# Shaping a nanobody against the LexA repressor

The target was the LexA repressor from an unclassified Ferrovum, possibly a single domain of it: MKSLFRFYTLAKELESQAPYQDIDSVGKEILYMIGNARQHNQMISVSDILRQQDLASPATLHARLKHLREAGFIEILPGEDNRFKFLKPSQITLDYFNQLTKYLKKSAQIN

The binder began as this nanobody, numbered sequentially along its chain: EVQLVESGGGLVQAGGSLRLSCVASGIIDDTIAHAWYRQPPGNERDWVATIYKDYKNEADSVKGRFTVSRDNAKNTLYLQMNSLEPEDTATYYCWDGQEEIWGQGTLVTVSS

Co-folded model of the target and the binder:
């Protein structure tokens, strides 16, 4: 269990810093969904996120998507205005996941 | 600092084909979305096609006629344009989603 708590400590420190400090738990779950879709070569849309009503209301999910986009964590792919809007993580979000991955690897080396 | 250089434009008869190229000075990889846009004379710039990882999509007005593709080894984005029509006349721009920059454009003129 020392490795797990080492990782949590490092992750919480990272998440307390700019630019990540204003992302709440719903926002982080949205980032994980988008990152997981990318990891599996799947496209994920705004509509897919808004249907996750176990996570939050559609209004809350919409507000968090708007915040994440305005803060530069996610991007809507260019496309037809009246079609599904697919999402990708921005570089800042990929950097966040990469840093967490480094912490996970370093923490696994501690017994 | 990515720079984008489009080429392959020109004058073509209706029904003809052209292939546009966009060479990037930086690295093209699967984390970056790229797109083609076009600006018809006297009009705003319109979206034409997007490529990101394995995802490809083209605007309804060109679907089935235009195909976007990418060669990561050559840092080059392509737009294959078939069955060209006079309304396809425009300056075509390449767009890079990481730097949010445009190329200088390549003019396509389709005569009847």
């Amino acid at each position: 269990m020392k490795s797990l708590f080492r990782f949590y400590t490092l992750a919480k420190e990272l998440e307390s810093q700019a630019p990540y400090q204003d992302i709440d738990s719903v926002g982080k779950e949205i980032l994980y969904m988008i990152g997981n879709a990318r990891q599996h070569n799947q496209m994920i849309s705004v509509s897919d996120i808004l249907r996750q009503q176990d996570l939050a209301s559609p209004a809350t999910l919409h507000a968090r998507l708007k915040h994440l986009r305005e803060a530069g964590f996610i991007e809507i792919l260019p496309g037809e205005d009246n079609r599904f809007k697919f999402l990708k993580p921005s570089q800042i979000t990929l950097d966040y996941f990469n840093q967490l991955t480094k912490y996970l690897k370093k923490s696994a080396q501690i017994n | 600092e990515v720079q984008l250089v489009e080429s392959g434009g020109g004058l073509v008869q209706a029904g003809g084909s052209l292939r546009l190229s966009c060479v990037a000075s930086g690295i093209i990889d699967d984390t970056i979305a790229h797109a083609w846009y076009r600006q018809p004379p006297g009009n705003e710039r319109d979206w034409v096609a997007t490529i990101y990882k394995d995802y490809k999509n083209e605007a309804d007005s060109v679907k089935g006629r235009f195909t976007v593709s990418r060669d990561n080894a050559k840092n080059t984005l392509y737009l294959q344009m078939n069955s060209l029509e006079p309304e396809d006349t425009a300056t075509y721009y390449c767009w890079d989603g990481q730097e949010e920059i445009w190329g200088q454009g390549t003019l396509v003129t389709v005569s009847s």

Nothing was measured at the bench: both the structures and the effects on binding were computational predictions.

## 1. T31S/Y52N

We begin with a pair of substitutions. The binder's Thr31, in CDR1, made a backbone hydrogen bond to target Lys88 and rested on target Leu94. Its Tyr52, in CDR2, hydrogen-bonded to target Arg38 and lay against target Met43, Leu77 and Lys88.

The pair was predicted to be very damaging, and no reliable binding mode emerged. Smaller side chains probably covered too little surface, although their effects could not be separated.

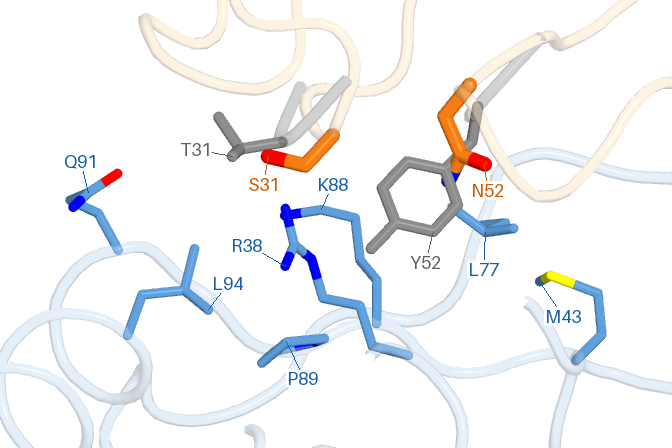
T31S/Y52N laid onto the template's pose, with old side chains in gray, new ones in orange, and target residues including Arg38, Lys88 and Leu94 in blue. Here and below, any dashes link polar atoms that lie close in one sampled model; the text goes by what most predictions agree on, which may be fewer bonds.

## 2. Y52W

What about a larger ring? Tryptophan replaced the binder's Tyr52, which touched target Arg38, Met43, Leu77 and Lys88.

Predicted affinity was lower. The new ring still lay against target Met43, Leu77 and Lys88, but the hydrogen bond to Arg38 disappeared, as did the backbone bond between binder Thr31 and Lys88. In this setting, the extra bulk may have disturbed the neighboring loop.

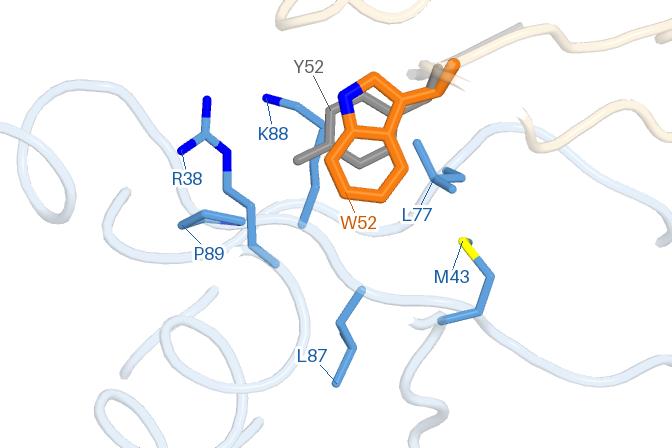
Y52W among target Arg38, Met43, Leu77 and Lys88.

## 3. Y52I

Next, isoleucine took the place of the same tyrosine, between target Arg38 and the Met43 and Leu77 patch.

This was predicted to be very harmful, leaving the binder's placement uncertain. Hydrophobicity alone was apparently insufficient, since a short, branched chain lacks a ring's reach and flat face.

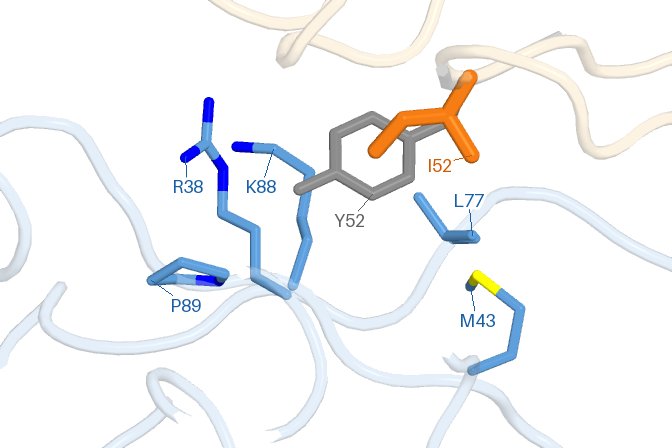
Y52I on the template's pose, beside target Arg38, Met43, Leu77 and Lys88.

## 4. A35Q

Over in CDR1, the binder's Ala35 sat against target Pro78, and this design made it glutamine.

Predicted affinity was far lower, with no convincing complex. The likely reason was space: where a methyl group fitted, a longer polar chain could crowd the proline.

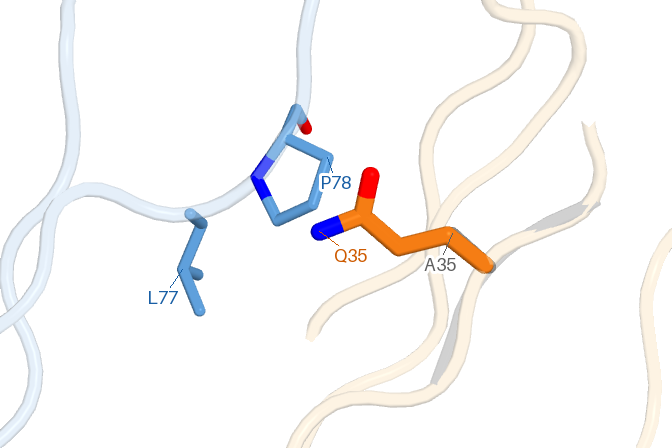
A35Q on the template's pose, near target Leu77 and Pro78.

## 5. Q98I

Let us turn to CDR3, where isoleucine replaced the binder's Gln98, a residue that only grazed target Gln91.

The substitution was predicted to be severely damaging, and the binder found no clear position. So faint a contact did not explain the loss.

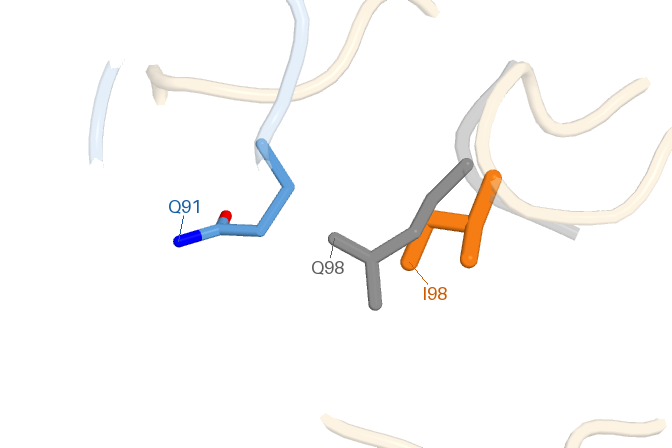
Q98I on the template's pose, next to target Gln91.

## 6. T31D/Y52W

Here tryptophan at binder position 52 came with aspartate at 31. On the target, the old threonine had met Lys88 and Leu94, and the tyrosine Arg38, Met43, Leu77 and Lys88.

Predicted affinity was far lower than the template's, and the arrangement of the complex was doubtful. Because tryptophan alone had cost less, aspartate probably added harm, perhaps by partly burying a charge near target Leu94.

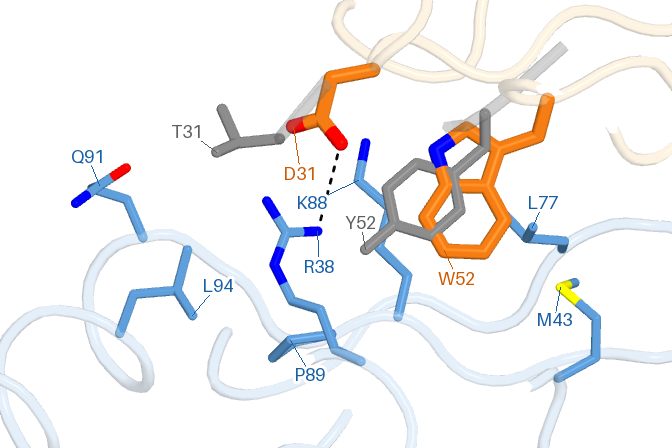
T31D/Y52W with target Arg38, Met43, Leu77, Lys88 and Leu94.

## 7. G97R

The binder's Gly97, in CDR3, lightly brushed target Glu75. It became arginine.

You might imagine a salt bridge, but the change was predicted to be very harmful, and no trustworthy complex supported one. The loop may have needed glycine's small size or backbone freedom.

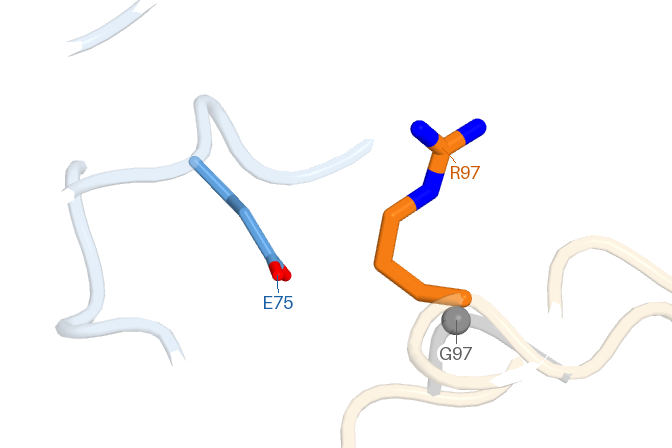
G97R on the template's pose, beside target Glu75.

## 8. Y55P

Back in CDR2, the binder's Tyr55 lay across target Met43, Leu77 and Phe86. This design put proline there.

Predicted affinity fell sharply, without a well-defined binding mode. Proline removed the aromatic cover from a hydrophobic patch and restricted the backbone, and either could have mattered.

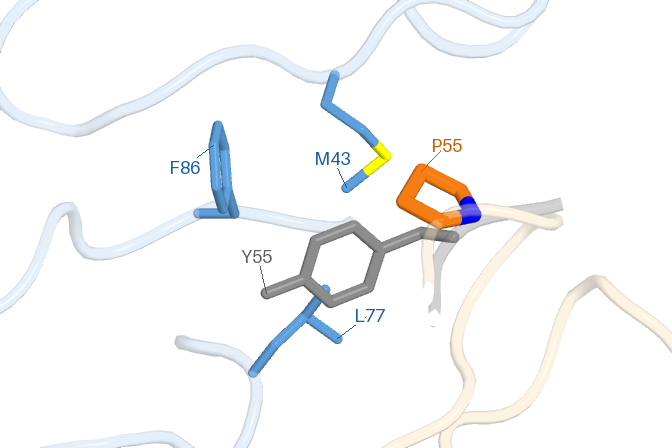
Y55P on the template's pose, with target Met43, Leu77 and Phe86.

## 9. Y55D

Aspartate came next at binder position 55, again replacing the ring that met target Met43, Leu77 and Phe86.

It too was predicted to be highly damaging, and the binder could not be placed reliably. A short, charged group that prefers water was presumably a poor partner for these oily side chains.

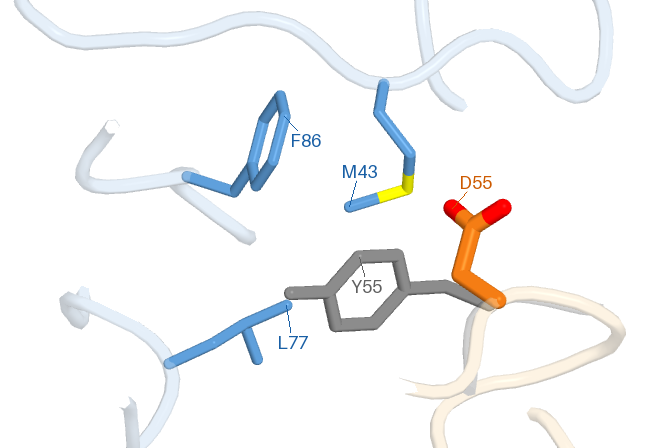
Y55D on the template's pose, facing target Met43, Leu77 and Phe86.

## 10. A35Y/Y55P

This design added a ring at one site and removed one at another. Binder Ala35 had touched target Pro78, and binder Tyr55 had covered target Met43, Leu77 and Phe86.

Together the substitutions gave much lower predicted affinity and no credible complex. Proline had already been very harmful alone, so any crowding from the new tyrosine remained a guess.

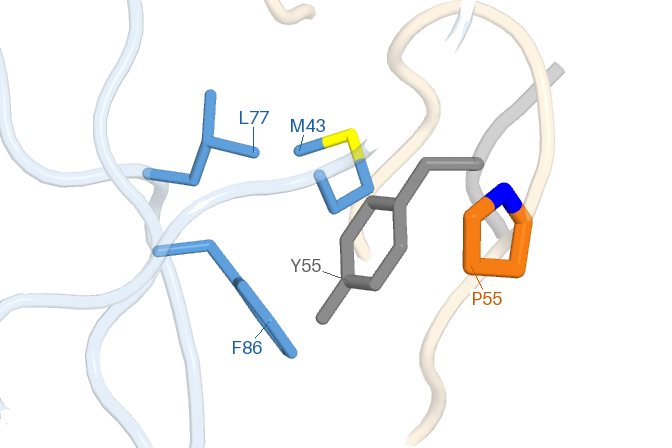
Y55P from this pair, on the template's pose near target Met43, Leu77 and Phe86.

## 11. Y52V/K53R

Now consider two neighbors in the binder. Tyr52 touched target Arg38, Met43, Leu77 and Lys88. Lys53 hydrogen-bonded to target Asn41 and leaned on Arg38, despite their shared positive charge.

The combination was predicted to be very damaging, with the binding geometry unresolved. Given the isoleucine result, loss of the ring was the likelier cause.

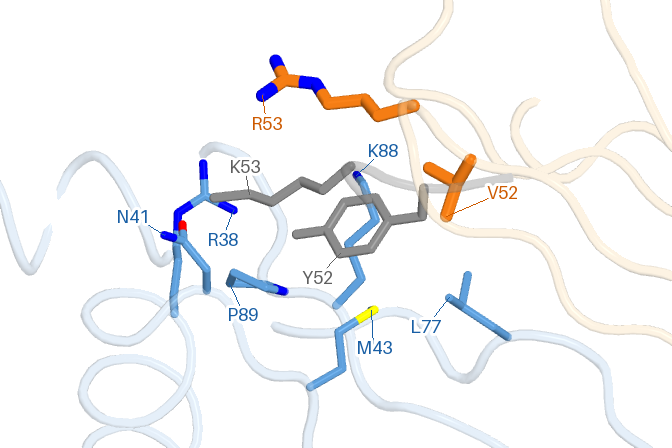
Y52V/K53R with target Arg38, Asn41, Met43, Leu77 and Lys88.

## 12. Y52Q

Glutamine then replaced the binder's Tyr52, which had both hydrogen-bonded to target Arg38 and covered target Met43, Leu77 and Lys88.

Predicted affinity was again far lower, and no dependable interface appeared. Glutamine can form hydrogen bonds, but it probably could not supply the ring's broad packing surface.

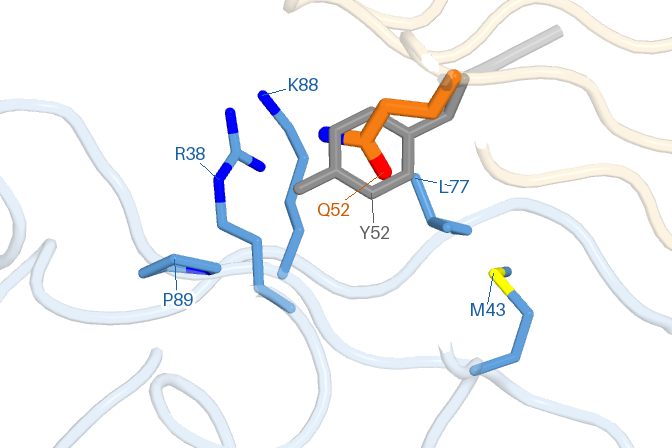
Y52Q beside target Arg38, Met43, Leu77 and Lys88.

## 13. Y52E/K53T

This pair made CDR2 more negative. It replaced binder Tyr52, which touched target Arg38, Met43, Leu77 and Lys88, and binder Lys53, which touched target Arg38 and Asn41.

The change was predicted to be strongly harmful, and the binder's orientation became uncertain. Any attraction to the target's positive residues apparently failed to repay the lost packing.

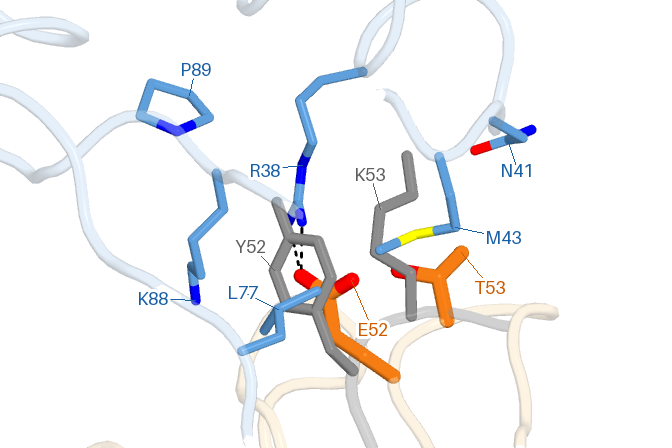
Y52E/K53T near target Arg38, Asn41, Met43, Leu77 and Lys88.

## 14. K53R

What did arginine do by itself? It replaced the binder's Lys53, which lay against target Arg38 and hydrogen-bonded to target Asn41.

The substitution was predicted to be advantageous, and this design became the template. Binder Arg53 stayed against target Arg38 and added a hydrogen bond to its backbone, while binder Asp54 took over bonding to target Asn41. The like charges remained close, so the gain probably came from the reorganized hydrogen bonds, helped by arginine's broad, donor-rich tip.

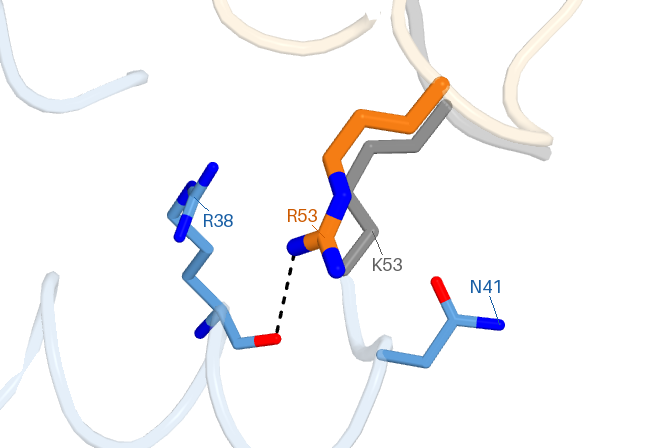
K53R with target Arg38 and Asn41.

## 15. T31Y

On the new template, tyrosine replaced the binder's Thr31, with its backbone bond to target Lys88 and its contact with target Leu94.

Predicted affinity was far lower. The ring lay against target Arg38, and both earlier contacts were gone. Binder Arg53 now touched target Asn41, its charge no longer near Arg38, while binder Glu100 came close to the similarly charged target Glu75. The bulky ring seemed to have shifted the interface.

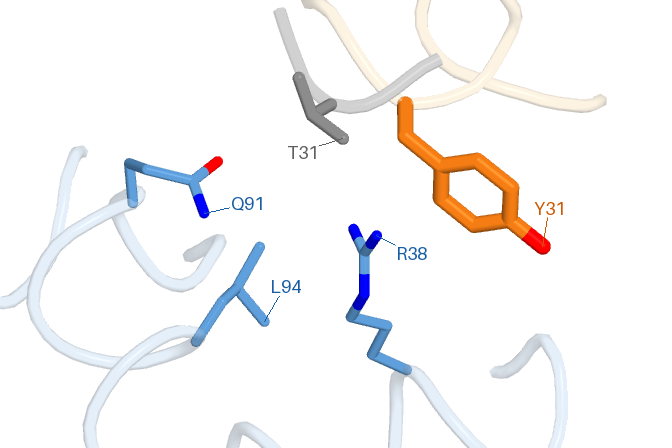
T31Y among target Arg38, Gln91 and Leu94.

## 16. Y55N

We return to the binder's Tyr55, over target Met43, Leu77 and Phe86, this time with asparagine.

This was predicted to be very harmful, yielding no clear binding mode. Since proline, aspartate and a neutral amide all fared badly, the missing ring was the simplest shared explanation.

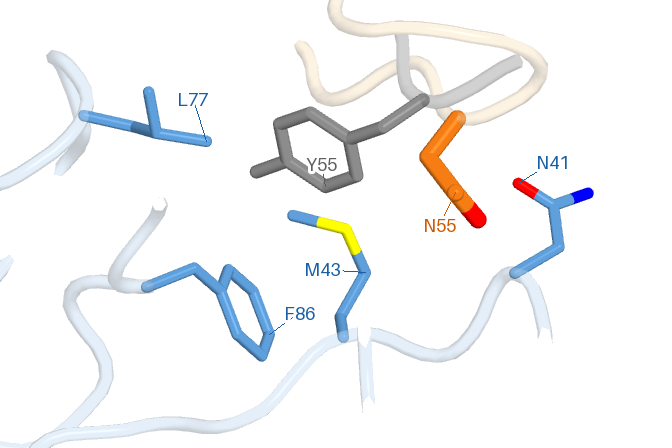
Y55N near target Asn41, Met43, Leu77 and Phe86.

## 17. T31N/Y52W

This design paired asparagine at binder position 31 with tryptophan at 52. In the template, the threonine met target Lys88 and Leu94, while the tyrosine hydrogen-bonded to target Arg38 and rested on target Leu77 and Lys88.

Predicted affinity was higher, and both substitutions joined K53R in the template. Binder Asn31 kept the threonine's contacts and added hydrogen bonds to target Arg38 and the backbone of target Pro89. Binder Trp52 spread across target Arg38, Met43, Leu77, Lys88 and Pro89.

Recall that tryptophan alone had lost the hydrogen bond to target Arg38. Asparagine plausibly took over that job, letting the larger ring pay off. However, it was never tried alone, and binder Arg53 was now present too, so the credit belonged to the combination.

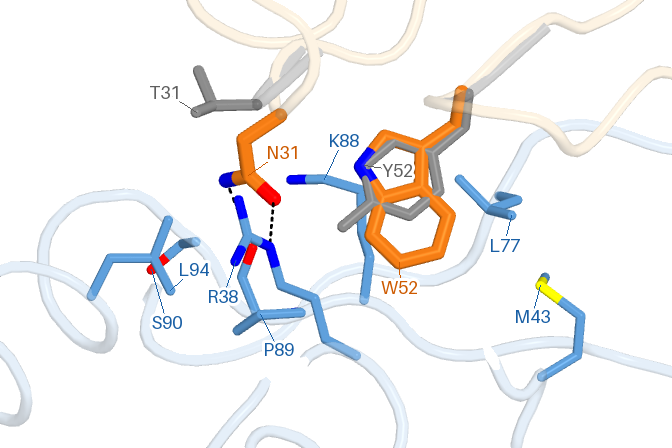
T31N/Y52W with target Arg38, Met43, Leu77, Lys88, Pro89 and Leu94.

## 18. I32D

The binder's Ile32, in CDR1, had no lasting contact with the target. It became aspartate.

The substitution was predicted to be helpful and was kept. Aspartate made no consistent contact either, but the adjacent binder Ala33 now rested on target Lys88. The benefit may have been indirect, through an adjustment of the loop.

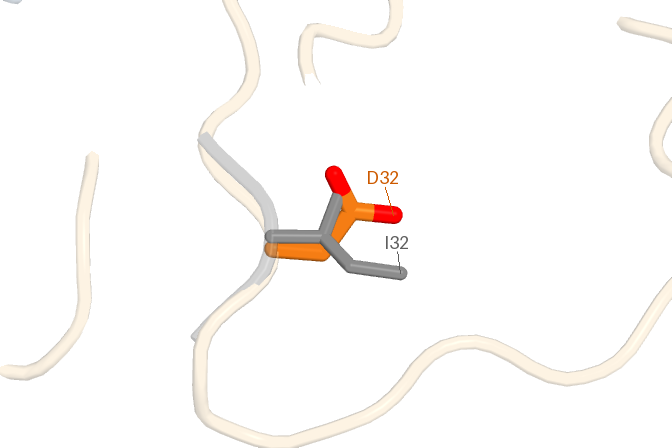
I32D, with no target residue close enough to be drawn.

## What this target wants from a binder

The best design carried T31N/I32D/Y52W/K53R: EVQLVESGGGLVQAGGSLRLSCVASGIIDDNDAHAWYRQPPGNERDWVATIWRDYKNEADSVKGRFTVSRDNAKNTLYLQMNSLEPEDTATYYCWDGQEEIWGQGTLVTVSS

Its predicted affinity was far higher than the starting nanobody's, and its interface was modelled with confidence.

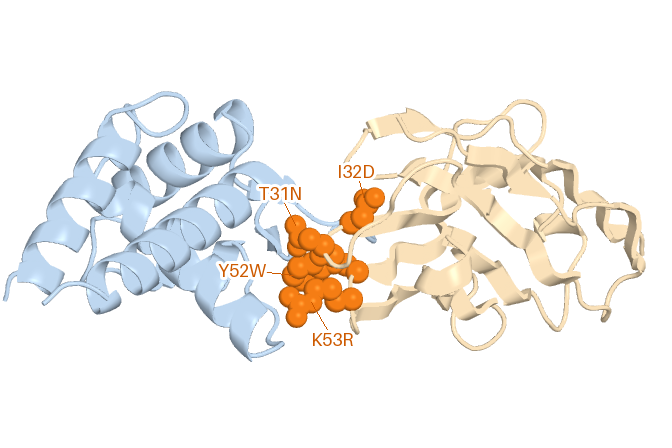
The whole final complex, with the target in pale blue, the binder in pale orange and the substituted side chains as orange spheres.

So what should you take away? The predictions favored aromatic rings at binder positions 52 and 55, over the target patch formed by Met43, Leu77 and Phe86. Tyrosine suited 55, while tryptophan at 52 was favored only in the company of binder Asn31 and Arg53. Around those rings, they favored hydrogen bonds: binder Asn31 with target Arg38, Lys88 and Pro89, binder Arg53 with the backbone of target Arg38, and binder Asp54 with target Asn41. Aspartate was also preferred to isoleucine at binder position 32.

Other contacts ran from the starting design to the final one. Binder Ala35, Trp47, Thr50 and Trp95 surrounded target Pro78, and binder Asp30 and Asp60 formed salt bridges with target Arg38 and Arg83, respectively. Of these binder positions only 35 was varied, and small alanine was preferred.

The predictions argued against removing either CDR2 ring, enlarging binder Ala35, putting tyrosine or probably aspartate at 31, and making G97R or Q98I in CDR3, where even lightly touching residues appeared to matter.